Editing a minibinder against a Brevundimonas immunity protein

The starting design is an 84-residue helical minibinder, modelled with an early loop and two of its helices lying against the target, an Imm26 family immunity protein from Brevundimonas (possibly a single domain of it). All structures and outcomes here are computed, so treat them as plausible predictions that no experiment has checked.

Target sequence: MGRTRWVEGAILEVPLGGGRFSYAQALSDPLIGFYEGCFSEVQPVETISDRQFKFRVWVHHDAFKRWRRIGNAPVPPQANDQWFYIQDALTKSVELYQHGTGHRRPVDADLGRFEAAAVWDPEQIEERLVDEGIGQTNRHAAAMLDRAQRELIQRP

Starting binder: VKHGIRPLSSPDGDISGIYFVAKHIFRSREKLIEYLEAYLKNEELDPEDRRFLEELIELLKRGDEEGADRRFLEQRRKWKERRR

Predicted complex (target, then binder):
């Protein structure tokens, strides 16, 4: 499982159970973007590839074994421009970390605008997509952002 | 110097993301080892997590990257089972 080939631009079909599906695009390894929408039947790439991403997070490579690749599409401009809340191991400060470049900057406003720096199992993503598809906040996503907020308050 | 990167957590709170992210960010066995050693030095870990990272580092130092990946996947499976 750790030797899965990453294919940038791959469109992935995410089964949610109950005959429902969501879709994703593999971005710059290990970033995956998850499209808005939940569908009661399978969809072609052409229907999916122009939709907006609901969220973008790091995902373990076994996602490529679990989710069916239905095709490829060009990665949109700026799709890889994702910032994450991360705690510096040396200073313990919570900062924003830019995927790919490694650039860092202080957290300025609007906690909750960005994802926490975490690597998701594909099963956890499915749970999140189900939760958010019925208007519920995913517990894991909320807990990680809440922790980031507490650390910022304690480390001005 | 970029070796101070740390995920806040995995969604389940285990440290599996540390190895995975560091491996993809650094793309160098030597830099990955350096990062994991720095993590061990700078973080308080329970004995299981410390032992896991120490075992990964030893496998990587011997050049056994497949062994390190297998050990990582084995540990990740154990964490997933405990979180059910």
């Amino acid at each position: 499982m750790g030797r899965t080939r990453w294919v940038e631009g791959a469109i992935l079909e995410v089964p949610l159970g109950g005959g429902r599906f969501s879709y994703a695009q593999a971005l710059s390894d290990p970033l995956i973007g998850f499209y808005e929408g939940c569908f009661s039947e399978v969809q072609p790439v052409e229907t999916i590839s122009d939709r907006q991403f609901k969220f973008r997070v790091w995902v373990h490579h076994d996602a490529f074994k679990r989710w069916r690749r239905i095709g490829n599409a060009p990665v949109p401009p700026q799709a890889n421009d994702q910032w994450f809340y991360i705690q510096d191991a040396l200073t313990k400060s919570v900062e924003l970390y830019q995927h790919g470049t490694g650039h860092r900057r202080p957290v300025d406003a609007d906690l909750g605008r960005f994802e926490a720096a975490a690597v998701w199992d594909p099963e956890q993503i499915e749970e999140r997509l189900v939760d958010e598809g019925i208007g519920q906040t995913n517990r894991h996503a909320a807990a990680m952002l809440d922790r980031a907020q507490r650390e910022l308050i304690q480390r001005p | 110097v970029k070796h101070g990167i740390r995920p806040l957590s995995s969604p389940d709170g285990d440290i599996s993301g540390i190895y995975f992210v560091a491996k993809h960010i650094f793309r160098s066995r030597e830099k990955l080892i350096e990062y994991l050693e720095a993590y061990l030095k700078n973080e308080e870990l329970d004995p299981e997590d410390r032992r896991f990272l120490e075992e990964l580092i030893e496998l990587l130092k011997r050049g056994d990257e497949e062994g390190a990946d297998r050990r990582f996947l084995e540990q990740r499976r154990k964490w997933k089972e405990r979180r059910r």

In the binder's loop, Ile5 and Leu8 rest on the target's Ile86, while Pro11 nestles among Trp120, Gln124, His140 and Met144. From the first helix, Phe20, Val21 and Ile25 cover a patch that includes the target's Trp58, Val119 and Tyr97. From the fourth, Arg76 and Lys80 form salt bridges with target acids. Each mutant is compared with the parent, meaning the best design so far.

What does K2R+D69P do? It is predicted to diminish binding. Neither Lys2 nor Asp69 of the binder has a stable target contact, and the mutant cannot be placed reliably. Position 69 lies in the fourth helix, so proline, which lacks a backbone NH, may disturb the fold.

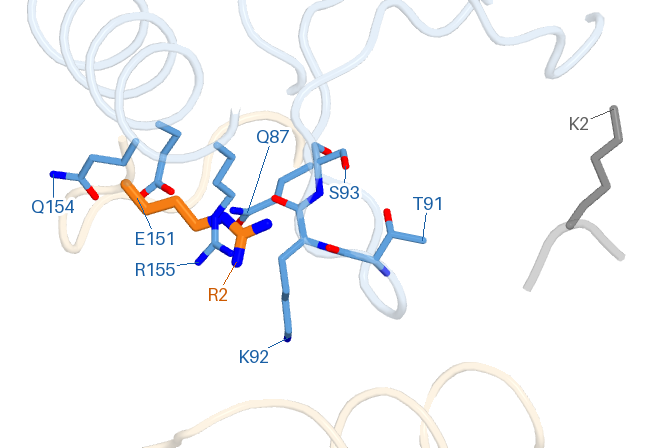
K2R overlaid on the parent's pose near target Gln87, Lys92 and Glu151, with the old side chain gray, the new one orange and target residues blue. Only one of the repeated predictions is pictured each time, with dashes for its possible hydrogen bonds; the text goes by what most predictions agree on, which may be fewer bonds.

How does E66N+R76V fare? Predicted affinity decreases sharply, and the model finds no convincing placement. The binder's Glu66 has no lasting contact, but Arg76 leans on the target's His60 and pairs with Asp62 and Asp121. Valine is short and uncharged, so losing those salt bridges is the likelier cause.

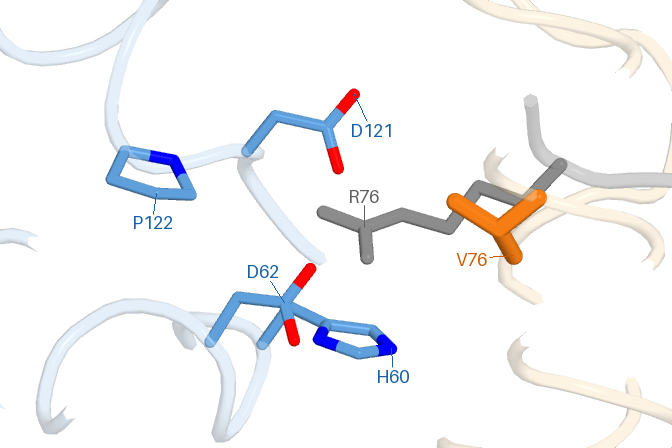
R76V with target His60, Asp62, Asp121 and Pro122.

What about R6Q+D12E+E44P? This mutant is a poorer predicted binder. Gln6 gains a backbone hydrogen bond to the target's Gln87, and the longer Glu12 reaches His140 as well as Gln124. Position 44 stays off the target, but nearby Asn42 loses its backbone bond to the target's Lys92. Proline may reshape that loop at a cost the new bonds cannot repay.

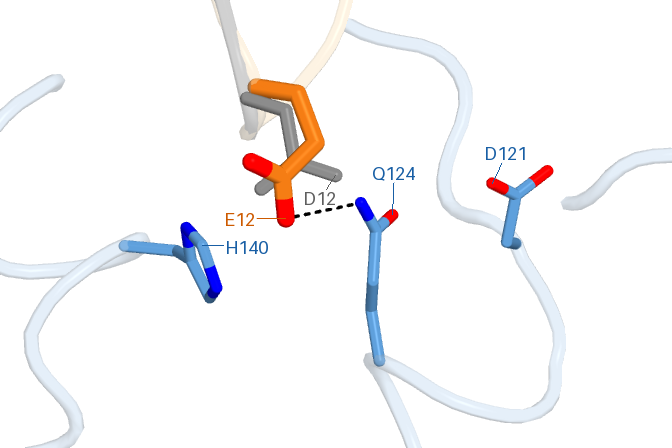
D12E with target Asp121, Gln124 and His140.

Where does R6E+E43F+R76E lead? It is predicted to diminish binding greatly, leaving no trustworthy pose. Arg6 only grazes the target, but Phe43 cannot keep Glu43's salt bridge to the target's Lys92, and Glu76 would face Asp62 and Asp121 with a matching negative charge. Repulsion there is plausible, though the edits cannot be separated.

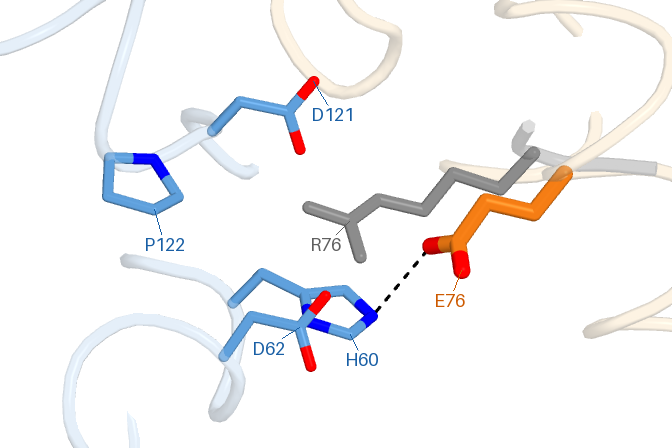
R76E with target His60, Asp62, Asp121 and Pro122.

How does G4H+L8K+E66Q compare? Predicted affinity decreases, and the binder shifts. His4 only brushes the target and Gln66 stays clear. Where Leu8 rested on the target's Ile86, Lys8 merely skims Ala117 and Ala118, and hydrogen bonds from binder Asp12 and Asn42 disappear. A charged side chain probably suits this nonpolar spot badly.

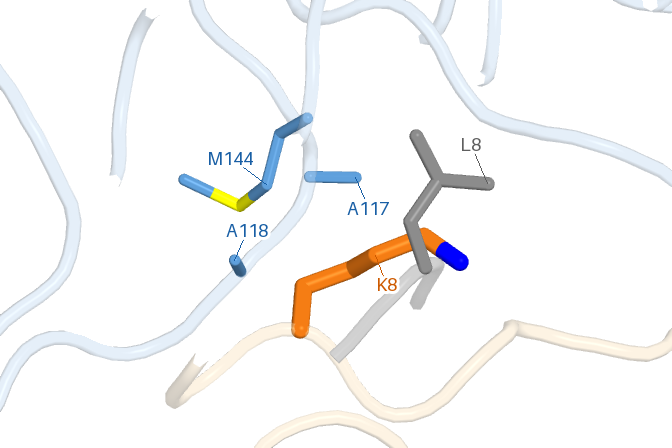
L8K near target Ala117, Ala118 and Met144, with the old binder overlaid on the new pose.

What comes of P7D+L8F+L73E? It is predicted to boost binding and becomes the parent. Phe8 keeps leucine's contact with the target's Ile86 and adds Tyr85, Gln87, Ala116 and Ala148. Asp7, like the proline before it, touches only lightly, now near Arg147. Glu73 gives up leucine's contact with the target's Met1, and Asn42's backbone bond goes too. The ring's wider coverage is the most visible explanation for the gain.

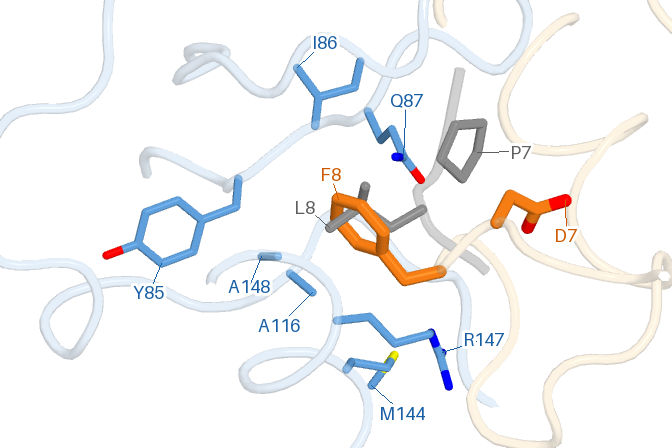
L8F and P7D with target Tyr85, Ile86, Gln87, Ala116 and Arg147.

What happens with R6Y+I18L? The mutant is a better predicted binder, and both edits carry forward. In the parent, Arg6 sits near the target's Lys92, positive beside positive. Tyr6 removes that pairing and lies against Arg147, a kind of neighbour aromatic rings often favor. Position 18 makes no regular contact either way, so any contribution from it would be indirect.

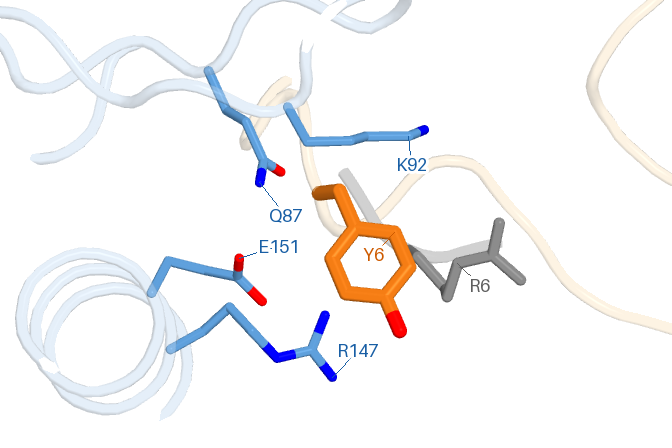
R6Y with target Gln87, Lys92, Arg147 and Glu151.

And I5V+W79F? Predicted affinity increases, making this the parent. The pose shifts: Ile5 lay against the target's Arg147, whereas Val5 meets Leu90 and hydrogen-bonds through its backbone to Asp88 and Ala89. Tyr6 now rests on Ile86 and bonds to Glu95 and Arg104, while Phe8 gives up Tyr85, Gln87 and Val94. The smaller valine may let the loop settle differently, though Phe79, off the interface like the tryptophan it replaces, could also contribute.

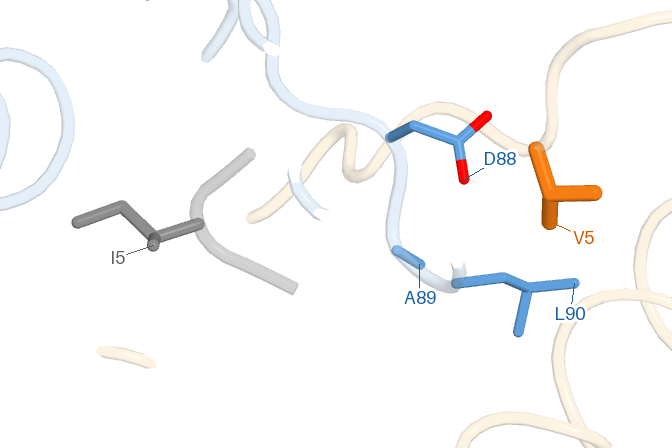
I5V with target Asp88, Ala89 and Leu90, with the old binder overlaid on the new pose.

What is the effect of D69E+E73L? Predicted affinity is essentially unchanged, so the parent stays. Position 69 remains out of contact, and Leu73 recovers the touch on the target's Met1. Phe8 gains contacts, while Val5 and Tyr6 lose some. These changes may cancel, and the Met1 contact appears to be worth little.

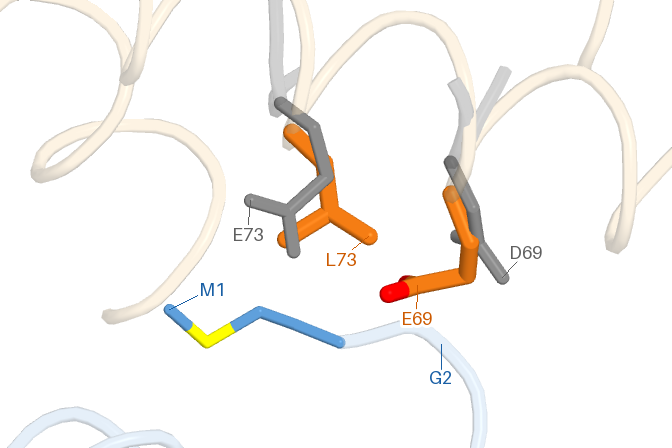
E73L and D69E near target Met1 and Gly2.

How does the first helix take V21Y+I25V? The result is a much poorer predicted binder. Val21 fits against the target's Trp58 and Val119, but bulky Tyr21 keeps only Trp58. Shortening Ile25 to valine nearly removes its contact with Tyr97. Binder residues Val5, Tyr6 and His24 also lose hydrogen bonds, outweighing, it seems, a regained Glu43 salt bridge. This patch probably needs closely matched side-chain sizes.

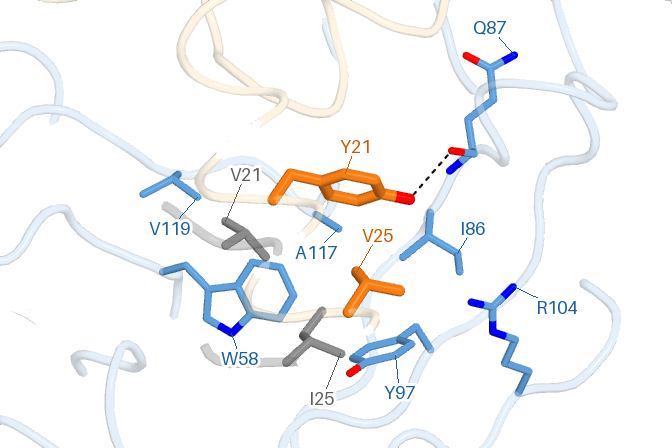
V21Y and I25V with target Trp58, Tyr97 and Val119.

What does Y6R+P11G bring? Predicted affinity decreases steeply and the binder moves. Arg6 trades tyrosine's packing and hydrogen bonds for a place beside the target's like-charged Lys92. Gly11 abandons the pocket around Trp120, His140 and Met144 that proline filled, and presumably loosens the loop. Val5 loses its hold as well, and the contacts gained elsewhere apparently fall short of compensating.

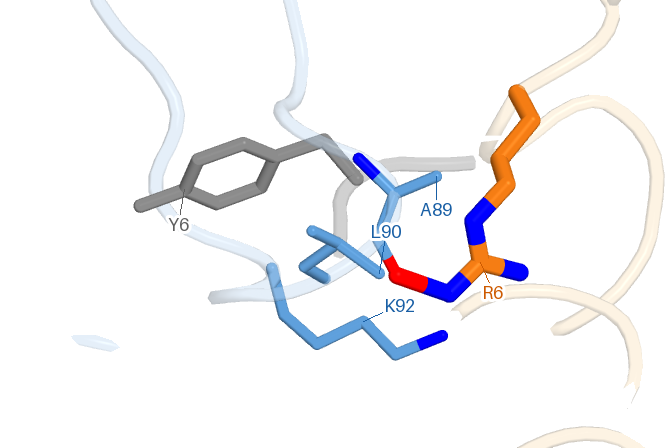
Y6R near target Ala89, Leu90 and Lys92, with the old binder overlaid on the new pose.

What follows from F8Y+R76Q? The pair is predicted to diminish binding considerably. In this parent, Phe8 sits against the target's Trp58, Ile86 and Tyr97. Tyr8 loses Tyr97, perhaps because its hydroxyl fits poorly. Neutral Gln76 only grazes His60, Asp62 and Asp121, forming neither salt bridge. Every mutant so far that replaces Arg76 has suffered heavily, which points to that edit without clearing Tyr8.

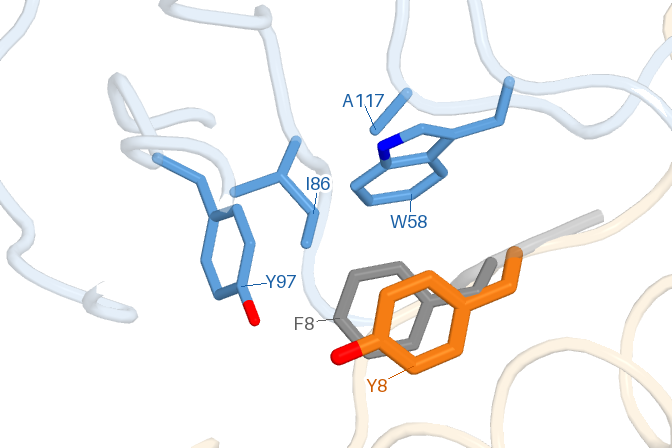
F8Y with target Trp58, Ile86, Tyr97 and Ala117.

How about G4L+Y39F+E73V? It is a poorer predicted binder. Leu4 loses glycine's faint contact with the target's Asp88, Phe39 keeps only a trace of tyrosine's contact with Ala89, and position 73 stays off the target. Phe8 picks up contacts, but Val5 lets go of Asp88, Ala89 and Leu90. Glycine's flexibility may help seat its neighbour.

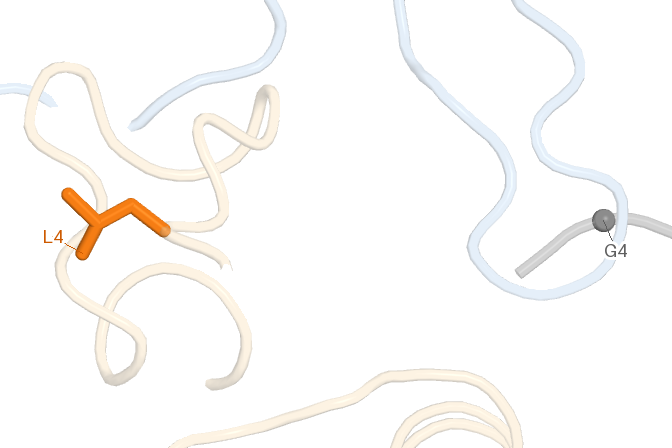
G4L, with the old binder overlaid on the new pose and no target residue close enough to draw.

What does Y6Q+S9N change? Predicted affinity decreases. Asn9 preserves serine's backbone hydrogen bond to the target's Val119, as a bond that needs no side chain might. Gln6, however, only skims Gln87 and Arg147, losing tyrosine's hold on Ile86, Glu95 and Arg104, and Phe8 slips off Tyr97. The missing tyrosine is the likelier cause.

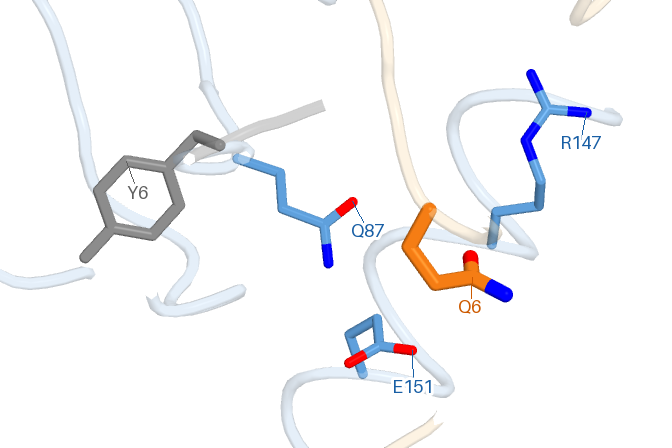
Y6Q near target Gln87, Arg147 and Glu151, with the old binder overlaid on the new pose.

How does E44P+R83K perform? It is predicted to diminish binding. The parent's Glu44 pairs with the target's Lys92, and its Arg83 with Asp121. Neither replacement holds a contact, the pose shifts, and Val5 and Tyr6 each lose a hydrogen bond. Lysine keeps the charge, but may lack the reach and broad bonding tip of arginine.

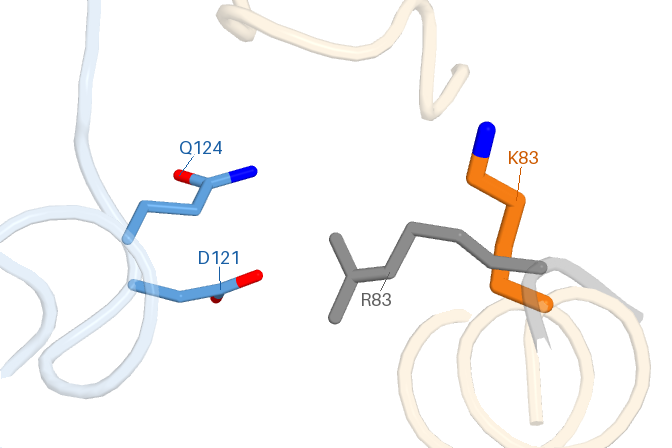
R83K with target Asp121 and Gln124.

What about Y6W+K41Y? The mutant is a poorer predicted binder, and the parent stays. Tyr41 meets the target's Leu90 just as lysine did. Trp6 still covers Ile86 and Arg104 and adds Tyr97, but lacks tyrosine's hydrogen bonds to Glu95 and Arg104, while Phe8 loses Tyr97. A bigger ring seemingly cannot stand in for the hydroxyl.

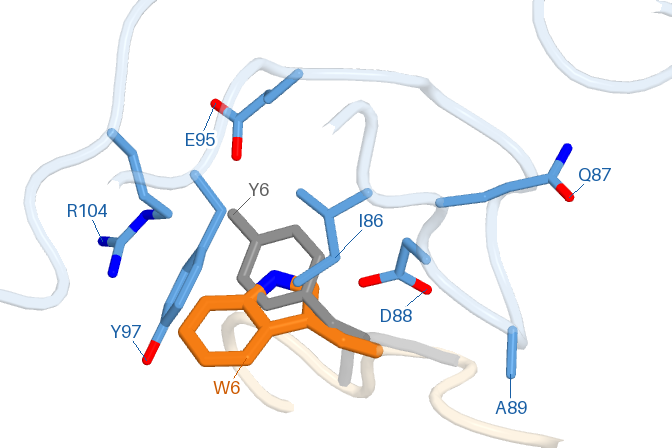
Y6W with target Ile86, Glu95, Tyr97 and Arg104.

The best design overall carries I5V+R6Y+P7D+L8F+I18L+L73E+W79F. It is a far better predicted binder than the start, with a confidently modelled interface.

Final binder: VKHGVYDFSSPDGDISGLYFVAKHIFRSREKLIEYLEAYLKNEELDPEDRRFLEELIELLKRGDEEGADRRFEEQRRKFKERRR

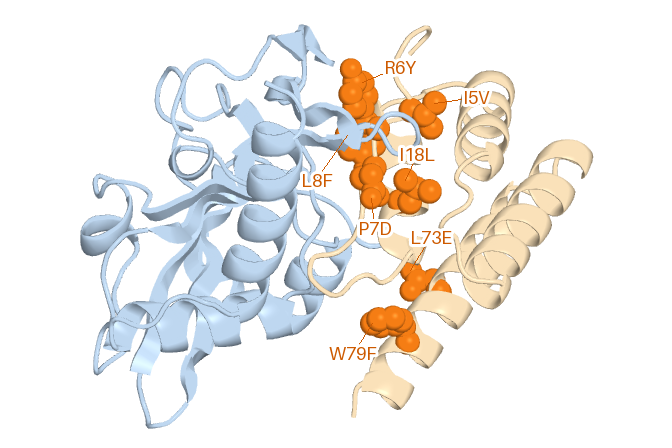
The final complex, with the target pale blue, the binder pale orange and side chains that differ from the start as orange spheres.

The predictions favor a binder loop that lies closely along the target, though edits came in groups and individual credit is inferred. That means valine at 5 with its backbone bonded to the target's Asp88 and Ala89, tyrosine at 6 for Glu95 and Arg104, aspartate at 7 opposite Arg147, phenylalanine at 8 against Trp58, Ile86 and Tyr97, and proline at 11 in the pocket by Trp120. The first helix does best keeping the nonpolar Phe20, Val21 and Ile25. The target's acidic Asp62, Asp121 and Glu123 call for positive partners, above all Arg76, supported by Lys80 and Arg83, while its Lys92 suits an acid such as Glu44.

The predictions argue against replacing Arg76 or Tyr6, putting charge at 8 or glycine at 11, resizing 21 and 25 together, and introducing proline at 44 or 69.